# Shaping a nanobody against bacteriohemerythrin

The starting design is a nanobody that lies across a helical face of bacteriohemerythrin, using its framework as well as its loops. Every effect on binding described here, like every structure, is computed rather than measured.

Target sequence: MQFIEWTQNMSVGIEEFDTHHRKLCSIINKLNDAVSGGKEDKIIREVLAELYNYTVYHFLAEEEAMERVEYPGYPLHRQEHLDLTLKTMELMRAAESSDIGGEVLDFLKNWLTHHILEVDKNYKEHFSSRSAG

Starting nanobody: QVQLVETGGGLVQPGGSLRLSCAASGFTLSDAISGWARQVPGKGLEWVSYIDKGGSKWYQDSVKGRFTISRDNAKSTVYLQMNSLKPEDTAVYYCATMYRDPERPTGIVSWGQGTQVTVSS

Predicted starting complex, target first:
Amino acid sequence: MQFIEWTQNMSVGIEEFDTHHRKLCSIINKLNDAVSGGKEDKIIREVLAELYNYTVYHFLAEEEAMERVEYPGYPLHRQEHLDLTLKTMELMRAAESSDIGGEVLDFLKNWLTHHILEVDKNYKEHFSSRSAG
Amino acid sequence: QVQLVETGGGLVQPGGSLRLSCAASGFTLSDAISGWARQVPGKGLEWVSYIDKGGSKWYQDSVKGRFTISRDNAKSTVYLQMNSLKPEDTAVYYCATMYRDPERPTGIVSWGQGTQVTVSS
Repeated sequence: MQFIEWTQNMSVGIEEFDTHHRKLCSIINKLNDAVSGGKEDKIIREVLAELYNYTVYHFLAEEEAMERVEYPGYPLHRQEHLDLTLKTMELMRAAESSDIGGEVLDFLKNWLTHHILEVDKNYKEHFSSRSAG
Repeated sequence: QVQLVETGGGLVQPGGSLRLSCAASGFTLSDAISGWARQVPGKGLEWVSYIDKGGSKWYQDSVKGRFTISRDNAKSTVYLQMNSLKPEDTAVYYCATMYRDPERPTGIVSWGQGTQVTVSS
């Protein structure tokens, strides 16, 4: 069983973003495997950088879509995105001086699932009502 | 090659001013969200200020009214003007940029090496 598994109940109804969310789950699973397998710190930092870069890619794509449809929740949603980018950078720096433990991996998993299920789904209905118009 | 180089840090007395500069190369600065984060000794990183692609600015509450972020796209430089400095502003300041890679489905997040700001008598 994967450390984090994308399931259909996590769909936000937009295939592009569902694809991004599945990729993020894949990268977090890759990080978990590298940590559990005792990989070199350099390898772990490379996977963290991959996670960081893809997270930013996904966030900027969501923000552009939210702006296009004038989603009222956009300012708060952007702040949540930026807060995670700082946390991920802190994790990258910590990986240089100490091991990444299971608590960090649990944080990333819980954050991503919460963000998808509780935050991203809020824009799903807004995009759907625009499409219906 | 993307590079960010911070300058302008140093030692300053409380109430003084400093201007940080971040020279950017290897990408188009106007396509990015740019900003300054700082690491206060013994604490984690925190955003100080950022400016988005459209020029909208955000400031952390503790620096509002004292700090001003600006961007000169022609010089590929981001600035942070810091006035009325306090000992609590002592930190390493990092310039950061975030944008989508034009060729691959990935983001590009870049950070400088940081510049030390020390506010002390």

Residues are numbered sequentially along each chain, not by an antibody scheme. In the nanobody's CDR3 loop, Arg100 forms a salt bridge with target Glu64, Gly107 makes a backbone-to-backbone hydrogen bond with target Asn53, and Val109 rests against target Tyr52 and Val56. In CDR2, Tyr50 touches target Leu82. Framework residues Leu45, Trp47, Tyr94 and Trp111 cover the target stretch from Leu82 to Arg93.

Each design makes one change to the nanobody and is compared with the parent sequence, meaning the best design so far.

## CDR3 along the target's Tyr52 to Glu64 stretch

What does Arg104Phe do in CDR3?

Prediction: The effect on binding is strongly negative. Arg104 only grazes target Tyr57, yet with phenylalanine the nanobody cannot be placed reliably on the target. So slight a contact does not explain the loss.

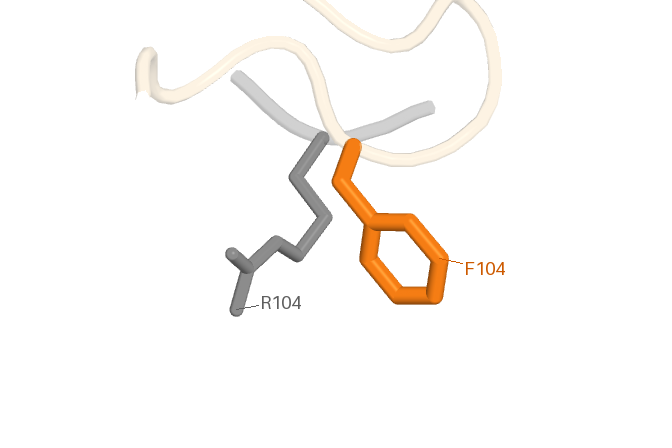
Arg104Phe, with the old side chain in gray and the new in orange; target residues, blue in close-ups, are too distant to be drawn here. Only one of the repeated predictions is pictured each time, with dashes for its possible hydrogen bonds; the text counts only contacts that most of the models share.

What happens when Arg100Glu reverses a charge?

Prediction: Binding is greatly reduced. Arg100 lies along target Tyr57, Leu60 and Ala61 and pairs with Glu64, while the glutamate version finds no convincing position. Replacing a salt bridge with two facing negative charges is the likely cause.

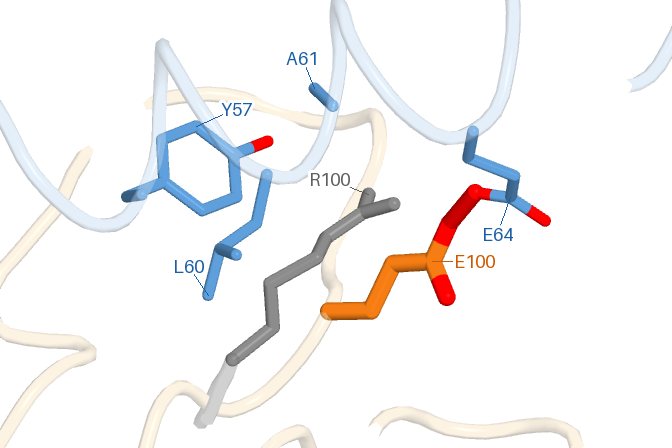
Arg100Glu with target Tyr57, Leu60, Ala61 and Glu64.

How does the smaller side chain of Val109Ala fare?

Prediction: Binding is improved. Alanine keeps valine's contacts with target Tyr52 and Val56, and its backbone gains a hydrogen bond to target Asn53. Nanobody Trp111 also settles against target Tyr52. Removing valine's branch may let the backbone sit more favorably, and Val109Ala joins the parent sequence.

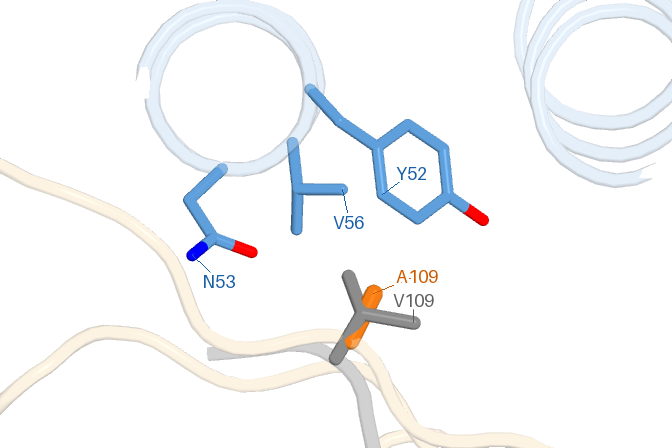
Val109Ala with target Tyr52, Asn53 and Val56.

## CDR2 and the edge of CDR3

What follows when Tyr50Lys puts a charge in CDR2?

Prediction: Binding is essentially unchanged. In the parent sequence, Tyr50 hydrogen-bonds to target Arg78 and leans on both Arg78 and Leu82. Lysine keeps the Leu82 contact, probably through its hydrocarbon stem, but brings a positive charge near Arg78. Tyrosine stays.

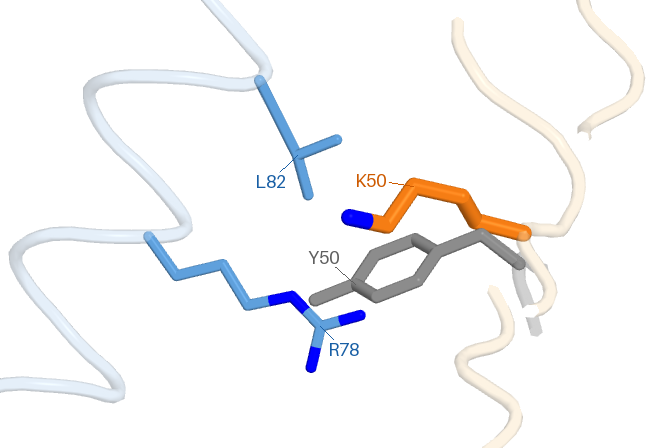
Tyr50Lys with target Arg78 and Leu82.

Does removing a methyl group with Thr106Ser matter?

Prediction: The change is tolerated, with no clear gain. Threonine brushes target Asn53, Tyr54 and Tyr57, and serine brushes only Tyr57. Nanobody Trp111 also stops resting on target Tyr52. The methyl group seems to contribute little, and the parent sequence keeps Thr106.

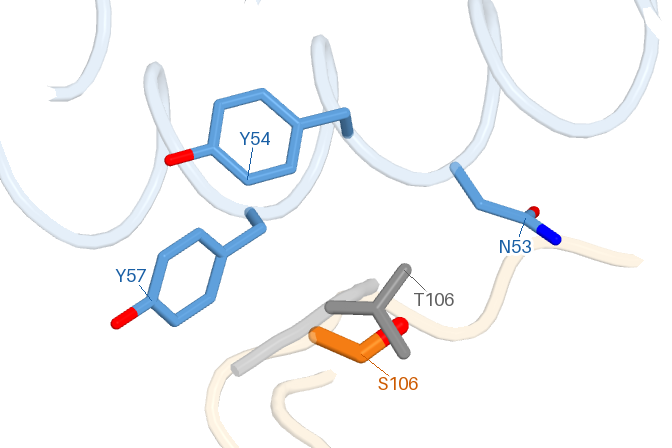
Thr106Ser with target Asn53, Tyr54 and Tyr57.

Back in CDR2, what comes of Tyr50Ser?

Prediction: The change is severely damaging to binding, and no dependable bound arrangement emerges. Serine is probably too short to replace tyrosine against target Arg78 and Leu82. Since lysine is tolerated, reaching Leu82 may matter more than having a ring or a hydroxyl.

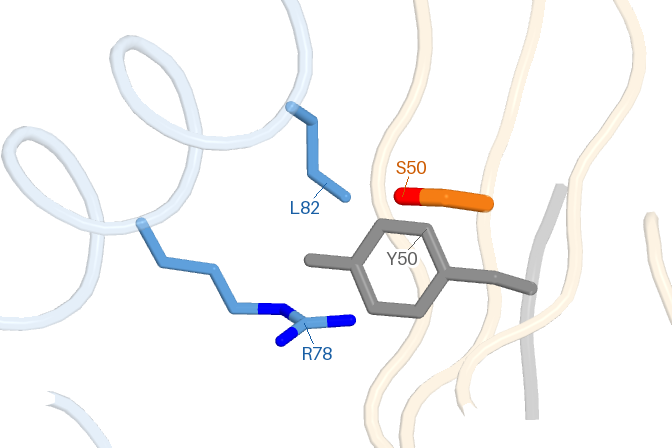
Tyr50Ser with target Arg78 and Leu82.

## CDR3 around target Asn53 and Tyr57

How does the loop respond to Gly107Phe?

Prediction: Binding is sharply reduced. Glycine's backbone bonds directly to that of target Asn53, whereas the phenylalanine design has no well-defined placement. A large ring plausibly obstructs such a close approach.

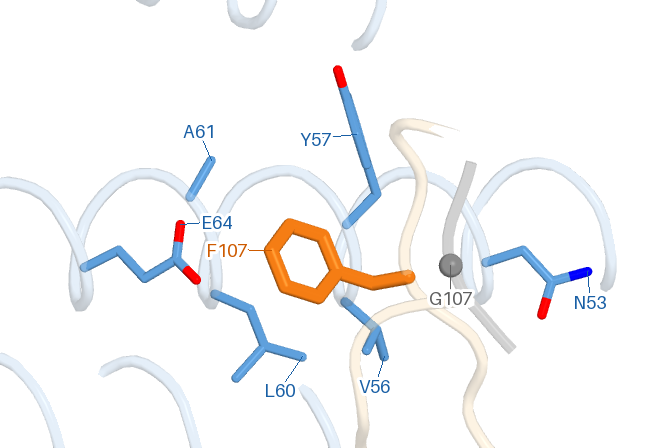
Gly107Phe with target Asn53, Val56, Tyr57, Leu60, Ala61 and Glu64.

What does the aromatic side chain of Arg100Trp bring?

Prediction: The effect on binding is negative. Tryptophan still covers target Tyr57 and Leu60 and touches Glu64, but it cannot form the salt bridge. Nanobody Tyr94 also loses its hydrogen bond to target Arg93. Together with the glutamate result, this suggests that the positive charge matters beyond the surface that arginine covers.

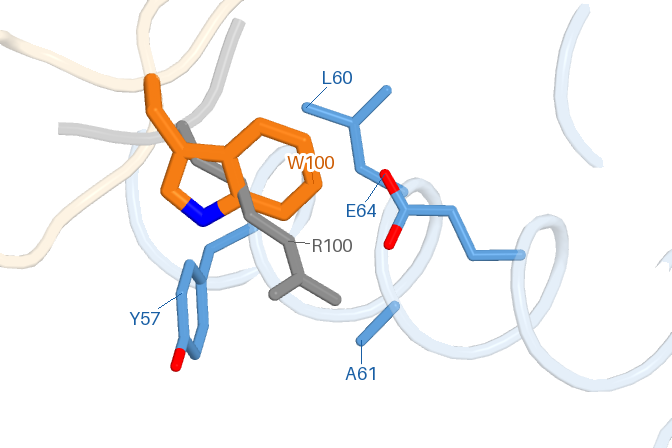
Arg100Trp with target Tyr57, Leu60, Ala61 and Glu64.

What about a branched hydrocarbon, as in Gly107Ile?

Prediction: The change is highly damaging to binding. The complex becomes too uncertain for its contacts to be read. Bulk beside the backbone may disturb the bond that glycine makes with target Asn53.

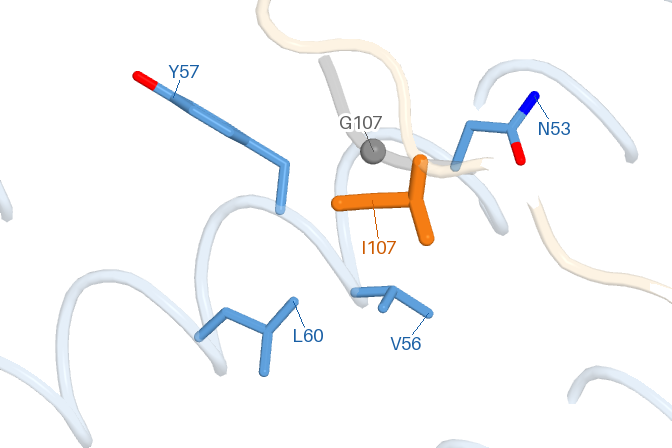
Gly107Ile with target Asn53, Val56, Tyr57 and Leu60.

How does Gly107Tyr, a ring with a polar tip, perform?

Prediction: The effect on binding is strongly negative. As with phenylalanine, no trustworthy fit replaces glycine's close approach to target Asn53. The hydroxyl apparently does not offset the ring's size.

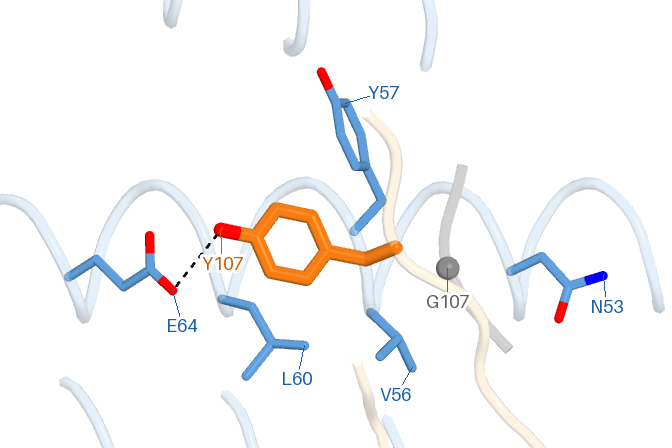
Gly107Tyr with target Asn53, Val56, Tyr57, Leu60 and Glu64.

Where does the small, polar side chain of Gly107Thr lead?

Prediction: Binding is reduced. Threonine touches target Asn53, Val56 and Tyr57 and hydrogen-bonds to the backbones of Asn53 and Tyr57. However, glycine's backbone-to-backbone bond is gone, and the added contacts do not appear to make up for it.

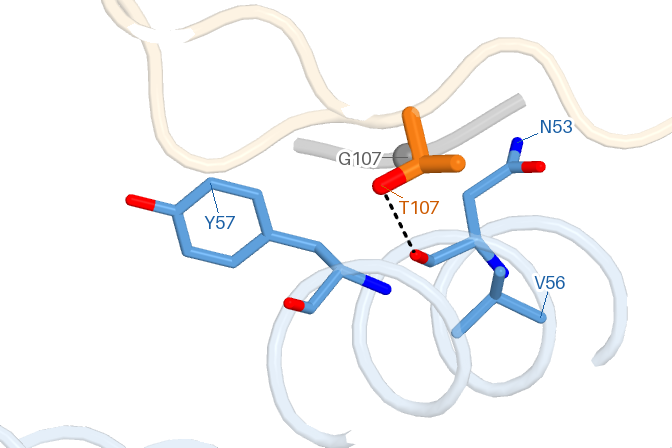
Gly107Thr with target Asn53, Val56 and Tyr57.

And Gly107Val, similar in shape but nonpolar?

Prediction: This change is damaging to binding. Valine sits against target Val56 and Tyr57 but gives up the backbone bond to Asn53. Elsewhere, nanobody Tyr50 stops leaning on target Arg78, and nanobody Asp52 is no longer near the like charge of target Glu67. Any relief from that repulsion seems insufficient.

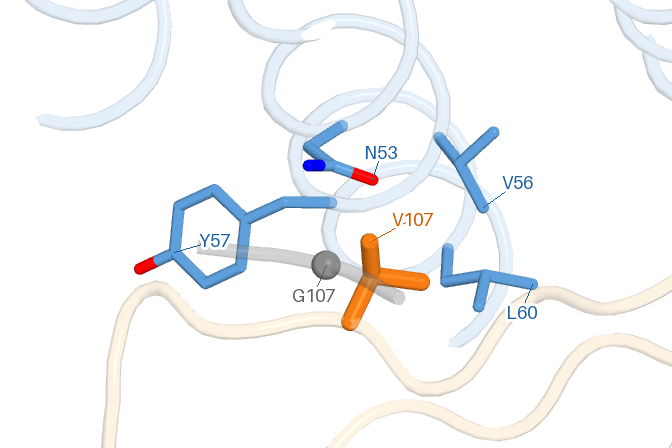
Gly107Val with target Asn53, Val56, Tyr57 and Leu60.

## CDR1 and CDR3 across the helical face

What is the effect of Ile33Arg in CDR1?

Prediction: The effect on binding is positive. Isoleucine's nonpolar contact with target Leu60 gives way to a salt bridge with target Glu63. A long, positive side chain appears to suit this acidic patch, where nanobody Arg100 already pairs with target Glu64. The parent sequence now carries Ile33Arg/Val109Ala.

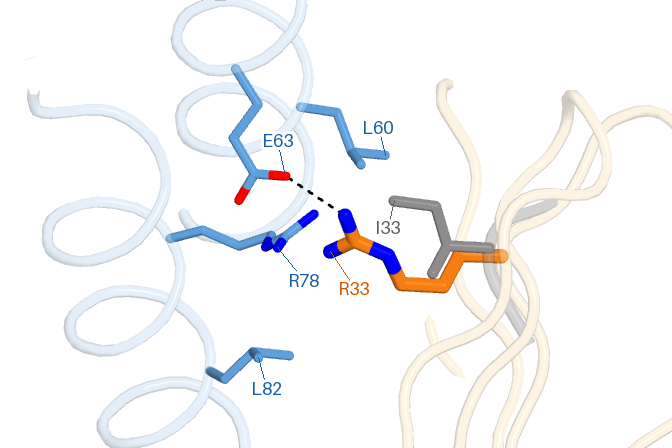
Ile33Arg with target Leu60, Glu63, Arg78 and Leu82.

What happens when Pro105Met swaps a rigid residue for a flexible one?

Prediction: Binding is about unchanged. Methionine lies against target Tyr57 as proline does, while nanobody Met98 loses contact with target Val56. Either nonpolar side chain seems adequate beside that ring, and proline is retained.

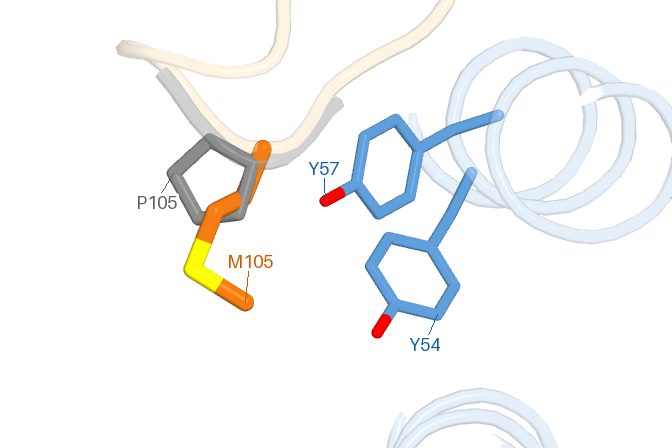
Pro105Met with target Tyr54 and Tyr57.

How does Arg33Thr compare with the parent sequence?

Prediction: Binding is reduced. The salt bridge to target Glu63 disappears, and threonine makes no lasting contact in its place. This supports the idea that arginine's reach and charge are useful here, so Arg33 stays.

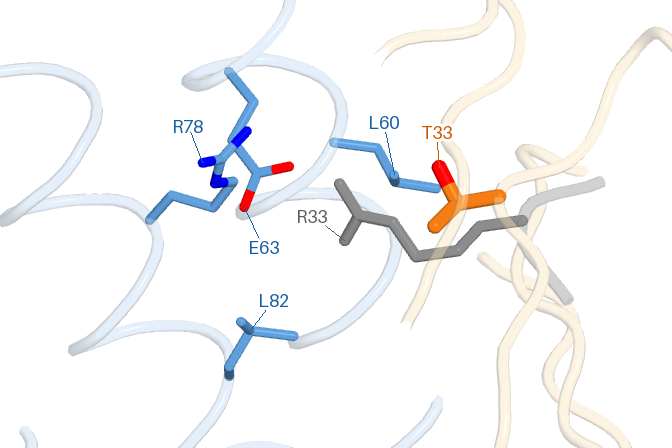
Arg33Thr with target Leu60, Glu63, Arg78 and Leu82.

What does adding a positive charge through Gly107Arg do?

Prediction: The effect on binding is negative. Arginine only skims target Asn53, without glycine's backbone bond, and nanobody Ala109 loses contact with target Tyr52. Aromatic, aliphatic, polar and charged replacements all fall short, which suggests that the loop needs glycine's small size or backbone freedom.

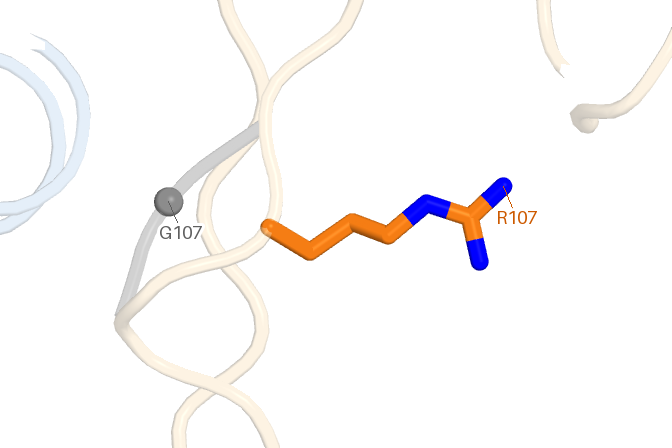
Gly107Arg, with the old binder laid onto the new pose and no target residue near enough to be drawn.

How does the larger side chain of Ala109Tyr fare?

Prediction: The change is advantageous for binding and is carried forward. Tyrosine keeps alanine's contact with target Tyr52 and its backbone hydrogen bond to Asn53. It also reaches target Val56 and Thr85, hydrogen-bonding to the Thr85 backbone. Nanobody Trp47 gains a hydrogen bond to target Thr85 and nanobody Trp58 meets target Leu82, although Arg100 of the nanobody leaves target Leu60.

Since both shrinking and enlarging residue 109 help, size alone is not the explanation. Alanine and tyrosine both lack valine's branch beside the backbone, which may permit the bond to target Asn53, and tyrosine also spans the gap to the neighboring helix.

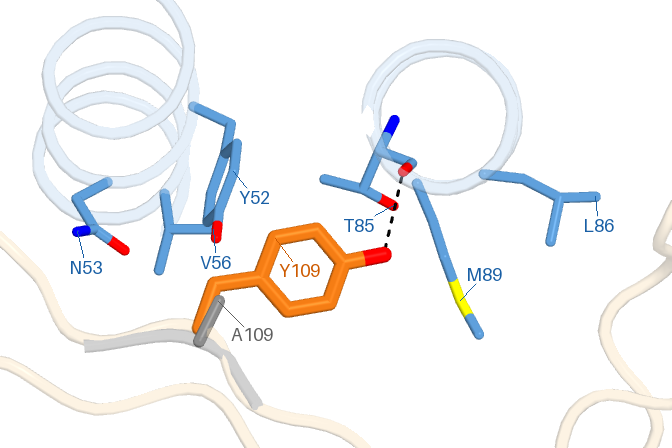
Ala109Tyr with target Tyr52, Asn53, Val56, Thr85, Leu86 and Met89.

## The whole interface

The best design overall is Ile33Arg/Val109Tyr, with position 109 reached by way of alanine. Its predicted binding is greatly improved over the start, and its interface is modelled with confidence.

Final nanobody: QVQLVETGGGLVQPGGSLRLSCAASGFTLSDARSGWARQVPGKGLEWVSYIDKGGSKWYQDSVKGRFTISRDNAKSTVYLQMNSLKPEDTAVYYCATMYRDPERPTGIYSWGQGTQVTVSS

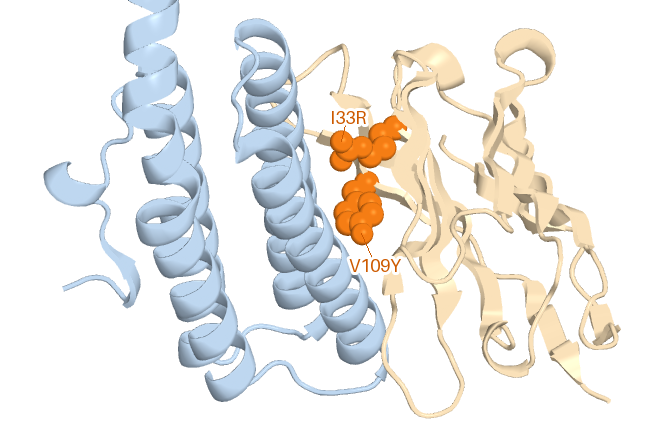
The final complex, with the target in pale blue, the nanobody in pale orange and the side chains of Ile33Arg/Val109Tyr as orange spheres.

Against this target, the predictions favor long, positive side chains facing Glu63 and Glu64, supplied by nanobody Arg33 and Arg100. They favor glycine at nanobody position 107, bonded to the backbone of target Asn53, and tyrosine at 109, linking target Tyr52 and Val56 to Thr85. Nanobody position 50 appears to need enough length to reach target Leu82. Framework residues Leu45, Trp47, Tyr94 and Trp111 provide large, mostly nonpolar surfaces along target Leu82 to Arg93, though no design tests them.

The modelled interface accepts methionine at nanobody position 105 and serine at 106, without benefit. The predictions argue against adding a side chain at 107, removing the positive charge at 33 or 100, shortening 50 to serine, or replacing Arg104 with phenylalanine, however peripheral that residue looks.